Side-chain swaps in a minibinder against a Chloroflexota VOC domain-containing protein

The target is a VOC domain-containing protein from Chloroflexota, possibly just one domain of it.

Target sequence: MPVLGISYVAVWSKNLAANRHVFANVLELPISYEDENIVVFETDGAQLVLQRATGADEHLDGTIQFGFHVTELEEVTRALIEAGQTIELDREELGMKQRVTVLRLSSGQSVEFIGE

Starting binder: VTRRERVPFPLLAIFGESFRQYDRALAAGDDDEARRLRRRIIDVADELDKMSDPPDAEARRAWVRRKLDELEAAR

Co-folded model of the target and the binder:
């Protein structure tokens, strides 16, 4: 199967510090990357991401975003198109030999597929 | 893809979205937001460069310059 699994789940929050405390200090998840706006936690599966919702991103507060790692982005994208799905971004280059396809669900959520 | 994943998928997702947000901020004439997003693009690119072999980092710098030039020239 070209879909390997969910690679990340991102939670947008205006109060990054409070949410960081919950996952880093109370739940003791290890941090693999951190800056002023982002904290990435390691889990046994997908990486958990906290993103600061400020400025243009303020409306994202309280929302969740997620993406899949895929081995054959061409095949996944074609299958979605053949199934009549709405594609917001079609195999757009991200650099580092990775591309992204963004699916827009009928409910309004976006789902990312990242791979080569 | 190697047996050990070296690609920071969350940072790549943020990187790509930042360019799309930047394009929208430029189109809206929101100078403060455009400035903030341009800084974020550069900062995330710098973090990705630290995780990359030198040739890949050089390619990303060129790619970022090209994308920013394209978006800014549309104005």
């Amino acid at each position: 199967m070209p879909v390997l699994g969910i690679s990340y789940v991102a939670v947008w929050s205006k109060n990054l510090a409070a949410n960081r405390h919950v996952f880093a200090n109370v739940l003791e998840l290890p941090i693999s990357y951190e800056d002023e706006n982002i904290v990435v936690f390691e889990t046994d599966g997908a990486q958990l991401v906290l993103q600061r919702a400020t400025g243009a991103d303020e409306h994202l507060d309280g929302t969740i975003q997620f993406g899949f790692h895929v081995t054959e982005l061409e095949e996944v994208t074609r299958a979605l198109i053949e199934a009549g799905q709405t594609i917001e971004l079609d195999r757009e280059e991200l650099g580092m030999k990775q591309r992204v396809t963004v699916l827009r669900l009928s409910s309004g959520q976006s789902v990312e597929f990242i791979g080569e | 893809v190697t047996r050990r994943e070296r690609v920071p998928f969350p940072l790549l997702a943020i990187f790509g979205e930042s360019f799309r947000q930047y394009d929208r901020a430029l189109a809206a004439g929101d100078d403060d937001e455009a400035r903030r997003l341009r800084r974020r693009i550069i900062d995330v690119a710098d973090e990705l460069d630290k995780m990359s072999d030198p040739p890949d980092a050089e390619a990303r710098r060129a790619w970022v310059r090209r994308k920013l030039d394209e978006l800014e020239a549309a104005r």

Every structure and binding effect described here is a computed prediction, not a measurement.

Design 1. The swap is A13F, in the binder's first helix. The starting binder has no reliable pose, so Ala13 has no contacts to assign. When introduced into this binder, A13F has no predicted effect on binding. The ring lies against target Tyr8, Ala10, Gln51, Gln65 and Glu112, but the added contact brings no clear advantage, and the start remains the incumbent.

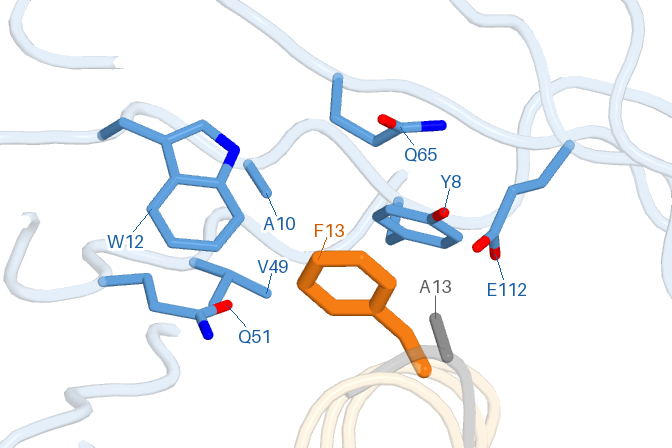
A13F near target Tyr8, Gln51, Gln65 and Glu112, with the old side chain in gray, the new one in orange and target residues in blue. Throughout, dashed lines are the polar contacts of just the one model drawn; the text goes by what most predictions agree on, which may be fewer bonds.

Design 2. F9E trades an aromatic ring in the first helix, with no assignable partners, for a carboxylate. The variant, modelled with the target, is seemingly no different as a binder. Its placement is also uncertain, so the tie says little about what position 9 prefers.

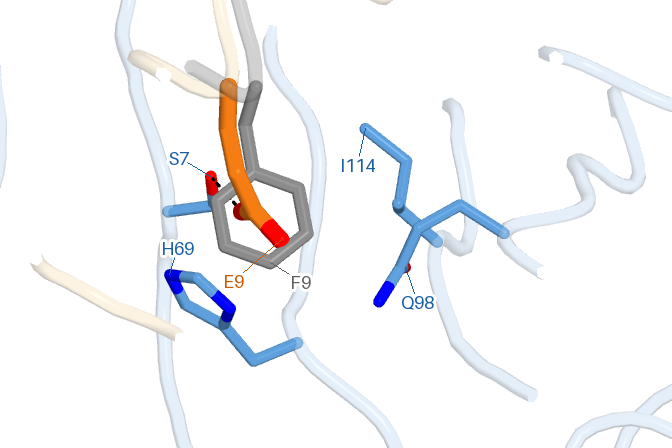
F9E with target Ser7, His69, Gln98 and Ile114.

Design 3. V1F enlarges the binder's N-terminal residue, whose surroundings on the target are likewise unknown. The predicted consequence is unchanged binding. There is still no dependable pose, perhaps because a ring on a loose chain end makes a poor anchor.

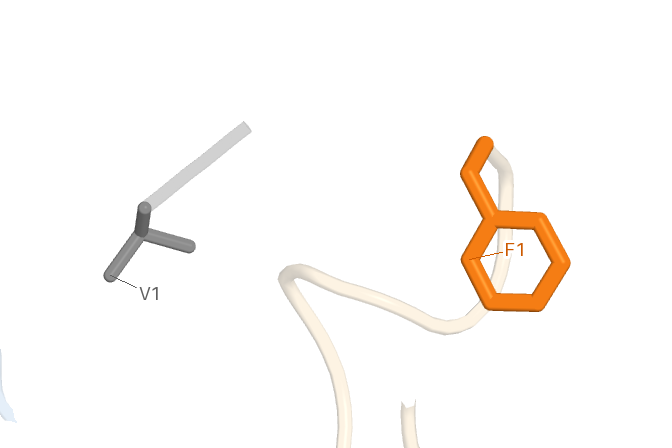
V1F, with the old binder overlaid on the new pose and no target residue near enough to draw.

Design 4. M51L replaces a flexible methionine in the second helix, again without known contacts, with a branched leucine. In this binder, the swap has no computed effect on binding. Leu51 finds no consistent partner on the target, and methionine stays.

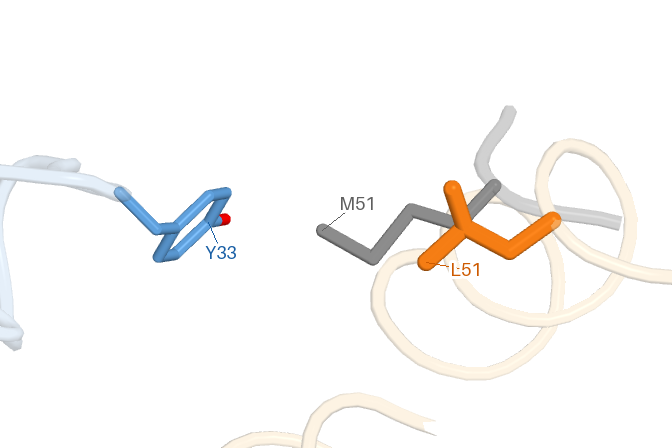
M51L with target Tyr33.

Design 5. V7I adds one carbon to a first-helix valine that cannot yet be placed against the target. The modelled variant seems to bind about as well as the incumbent. Ile7 rests against target Gln98, apparently too modest a contact to matter, so the start is retained.

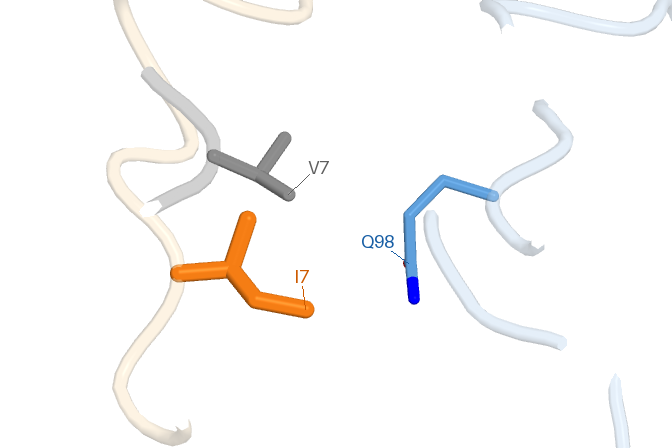
V7I with target Gln98.

Design 6. E33Y puts a tyrosine in the second helix, in place of a glutamate with no defined contacts. The predicted consequence is stronger binding, and this design becomes the incumbent. Binder Tyr33 packs against the target loop residues Thr54, Ala56 and Asp57 and hydrogen bonds to Asp57. Tyrosine offers both a broad face and a hydrogen-bond donor, whereas glutamate would bring negative charge to an acidic spot. That plausibly explains why the binder now settles into a pose.

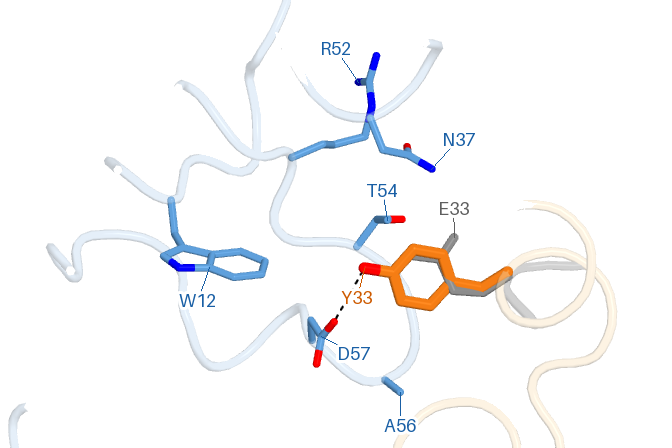
E33Y with target Thr54, Ala56 and Asp57, the old binder overlaid on the new pose.

Design 7. L12I alters a first-helix leucine that contacts target Leu94 and Gln98. Introduced into the incumbent, it has no predicted effect on binding. Ile12 keeps Gln98 but loses Leu94, while binder Trp63 picks up target Glu93. Branching closer to the backbone probably shortens the side chain's reach, at little overall cost. Leucine stays.

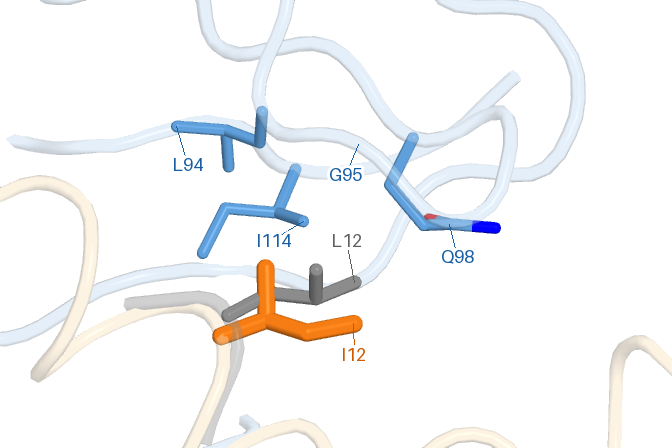
L12I with target Leu94, Gly95, Gln98 and Ile114.

Design 8. R4H changes an arginine early in the first helix that has no regular contact with the target. Modelled in the complex, the variant is seemingly no stronger or weaker. His4 has no partner either, and Trp63 again gains target Glu93. Position 4 appears to lie outside the interface, and the swap is dropped.

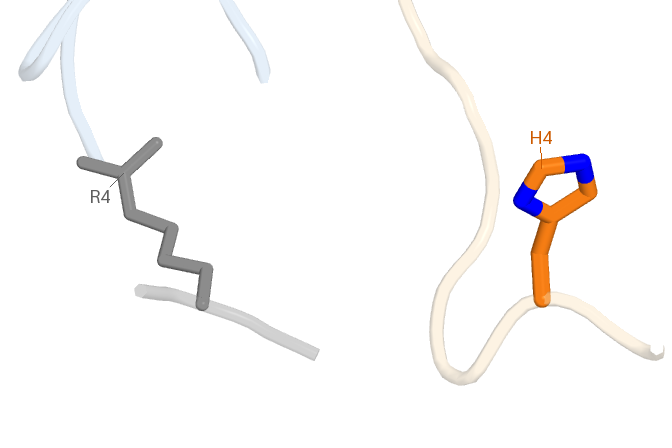
R4H, with the old binder overlaid on the new pose and no target residue within drawing range.

Design 9. P10I replaces a first-helix proline that sits against target Gln47. The computed consequence is strengthened binding, so Ile10 joins Tyr33 in the incumbent. It keeps Gln47 and also reaches target Tyr8 and Val40, all on strands. Elsewhere, binder Arg3 meets target Glu42, Arg6 hydrogen bonds to the backbone of target Gly45, and Ile14 packs on the target's own Tyr33. A larger hydrophobic side chain likely covers this strand surface better, and restoring the backbone NH that proline lacks may also help the helix.

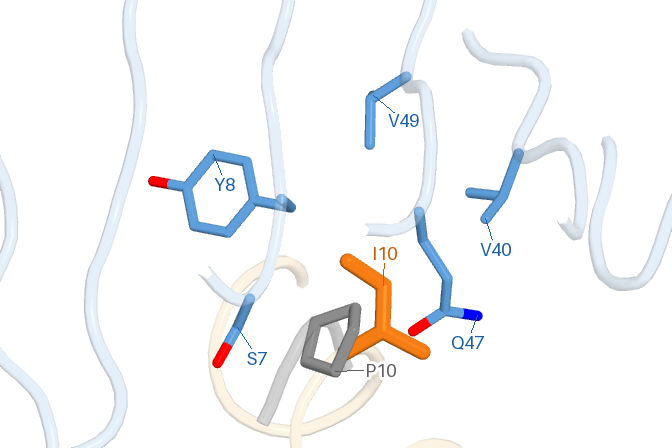
P10I with target Tyr8, Val40, Gln47 and Val49.

Design 10. Y33E returns the original glutamate to the position where tyrosine engages target Thr54, Ala56 and Asp57. In this binder, the swap is predicted to impair binding severely. The complex no longer has a reliable pose, even with Ile10 present. This suggests that the tyrosine is an anchor the improved first helix cannot replace, and it stays.

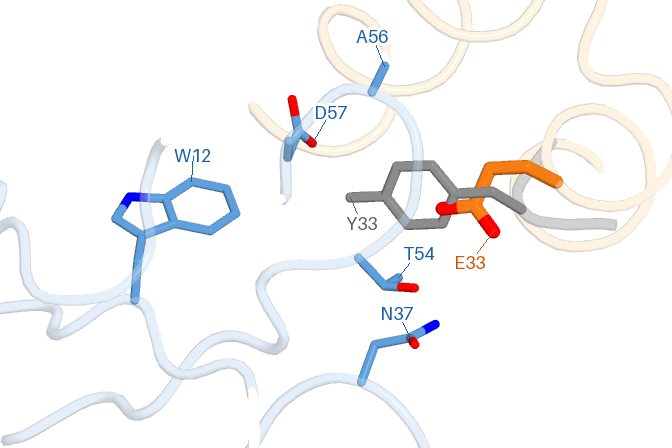
Y33E with target Thr54, Ala56 and Asp57.

Design 11. E17D shortens a first-helix glutamate that lies close to a like charge, target Glu112. The modelled variant is seemingly a far weaker binder and is discarded. It docks differently, with Asp17 near another acid, target Glu42. Aspartate keeps the charge but has less reach and is a poorer helix former. Either could contribute, though the contacts alone do not explain so large a loss.

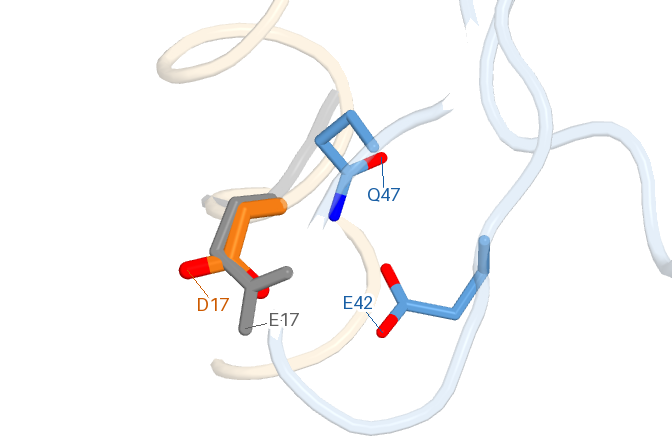
E17D with target Glu42 and Gln47, the old binder overlaid on the new pose.

Design 12. W63F shrinks a third-helix tryptophan that lies on target Leu94 and Gly95. The predicted consequence is tighter binding, and Phe63 enters the incumbent. It holds both contacts and adds target Glu93. The smaller ring may fit this stretch of strand more snugly. The Glu93 contact is unlikely to be the whole reason, since tryptophan makes it in designs 7 and 8 without a net benefit.

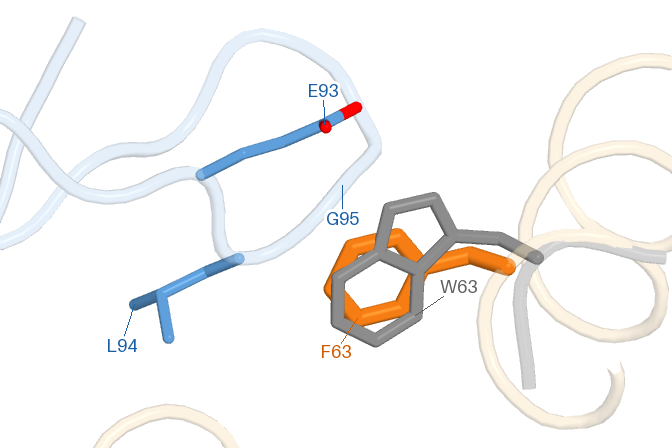
W63F with target Glu93, Leu94 and Gly95.

Design 13. A27R puts a long, positive side chain at the end of the first helix, where alanine has no lasting target contact. When introduced, it leaves predicted binding unchanged. Arg27 finds no partner either, so the charge is presumably too remote from the target's acids to help. Alanine stays.

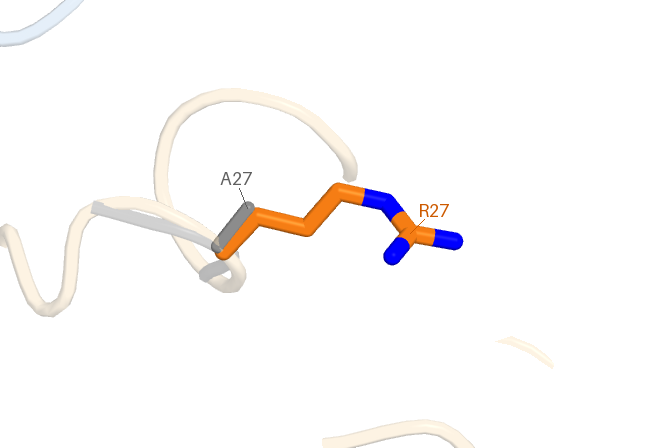
A27R, with no target residue close enough to show.

Design 14. Y33N substitutes a small amide for the ring that covers target Thr54, Ala56 and Asp57 and hydrogen bonds to the last of them. In the modelled complex, the variant appears to be a weaker binder, so tyrosine is kept. Asn33 only grazes target Asn37, and binder Arg6 loses a salt bridge to target Glu42. Asparagine is neutral and can donate hydrogen bonds, so removing glutamate's charge seems insufficient here. The ring's size and reach probably matter too.

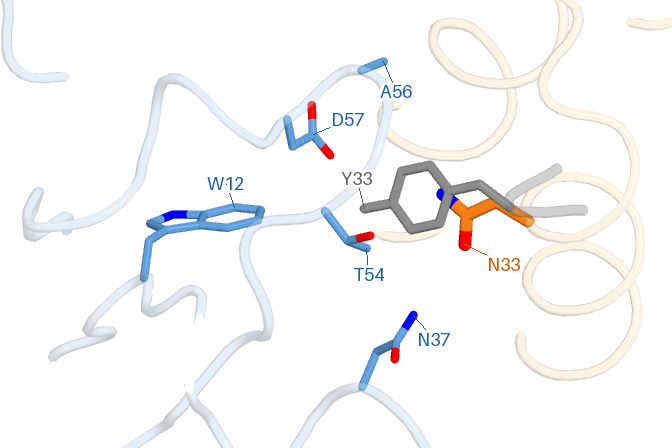
Y33N with target Asn37, Thr54, Ala56 and Asp57.

Design 15. F15L changes a first-helix phenylalanine that just brushes target Leu94. The computed consequence is weakened binding, and the incumbent stands. Leu15 has no stable target contact, binder Ile10 loses its packing on target Val49, and Val1 gains target His69. Phe15 may help hold the helix in position, an indirect role that its slight contact would not reveal.

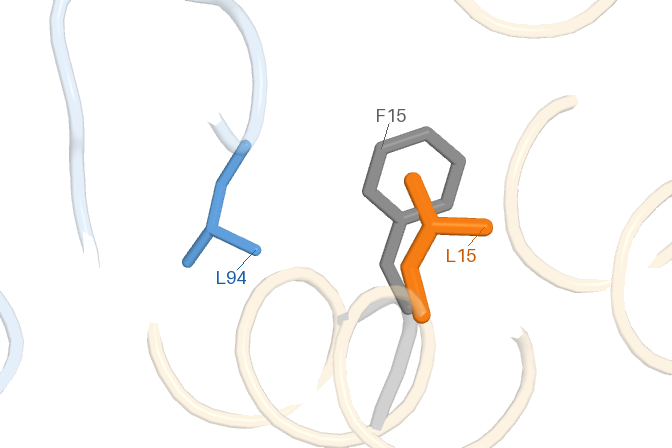
F15L with target Leu94.

Design 16. P8A removes the remaining proline in the first helix, which makes no persistent contact with the target. Introduced into this binder, it improves predicted binding and is carried forward. Ala8 has no target partner either, and binder Arg6 actually loses its salt bridge to target Glu42 and its hydrogen bonds to the backbone of Thr43 and Gly45. The contacts do not account for the gain. One possibility is that alanine, a good helix former, steadies the segment carrying Phe9 and Ile10.

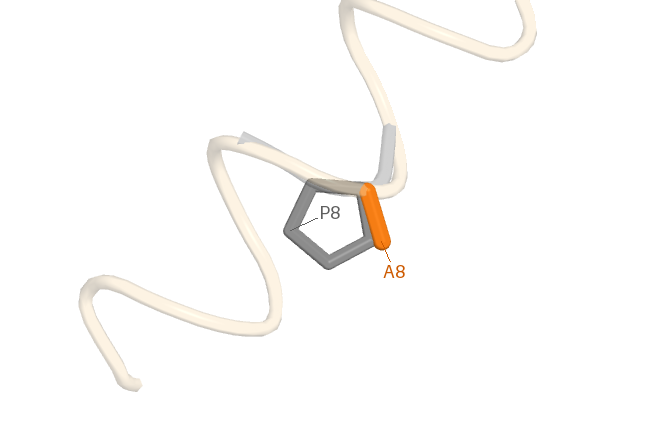
P8A, with no target residue near enough to appear.

Design 17. D56N neutralizes a third-helix aspartate that lightly touches target Met96. The modelled variant is seemingly no different as a binder. Asn56 makes the same glancing contact, suggesting that charge matters little here, and aspartate is retained.

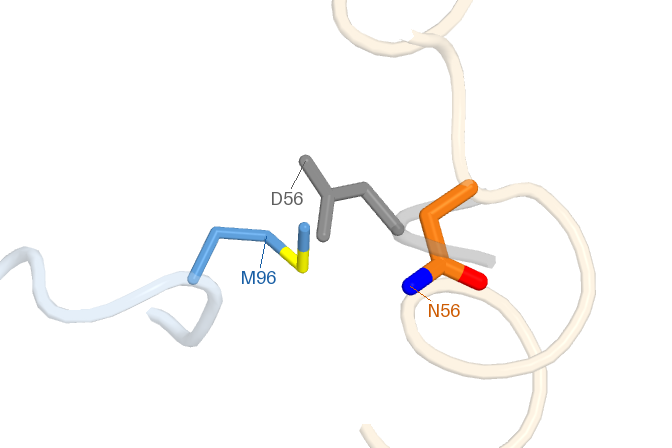
D56N with target Met96.

Design 18. A27R is tried again, now alongside Ala8, with Ala27 still lacking a regular target partner. The predicted consequence is preserved binding. Arg27 again forms no consistent contact, in agreement with design 13, and the incumbent stays.

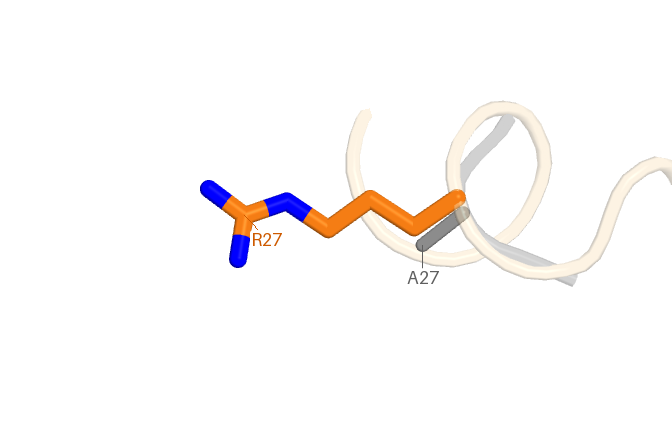
A27R in the Ala8 background, with no target residue in drawing range.

The best overall is design 16, which carries E33Y, P10I, W63F and P8A. It is predicted to bind far better than the start, and its interface is modelled with confidence.

Final binder: VTRRERVAFILLAIFGESFRQYDRALAAGDDDYARRLRRRIIDVADELDKMSDPPDAEARRAFVRRKLDELEAAR

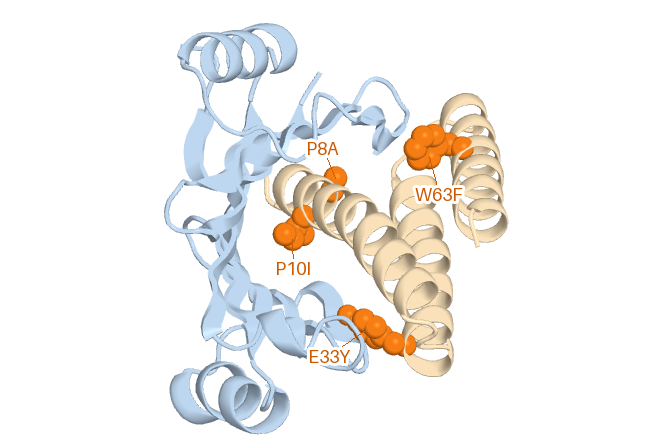
The whole final complex, with the target in pale blue, the binder in pale orange and the side chains that differ from the start as orange spheres.

For this target, the predictions favor a hydrophobic first helix laid across the strands, supported by an aromatic residue on each of the other helices. The best-supported anchor is binder Tyr33, which packs on the target's Thr54 to Asp57 loop and hydrogen bonds to Asp57. At binder position 63, phenylalanine is preferred over tryptophan against target Glu93 to Gly95. Position 10 favors a branched hydrophobic residue, with isoleucine ending up on target Tyr8, Val40 and Val49. Nearby, binder Phe9 contacts target Ser7, His69 and Ile114, Leu12 contacts Leu94, Gln98 and Ile114, and Leu11 and Ile14 cover target Tyr33 and Ile38, respectively.

Around that packing, the model pairs basic binder residues with the target's acids: Arg3 with Glu42, Arg20 with Glu112, Arg24 with Asp57, Arg36 with Glu36, Arg40 with Asp35, and Lys67 with Glu92. None of these pairs is tested by a swap, so their individual value is unknown. Binder Glu17 hydrogen bonds to target Gln65 and is favored over aspartate, despite sitting near target Glu112.

The predictions argue against glutamate or asparagine at binder position 33, aspartate at 17, leucine in place of Phe15, and proline at 8 or 10. They also give no reason to add positive charge at position 27, where it finds nothing to pair with.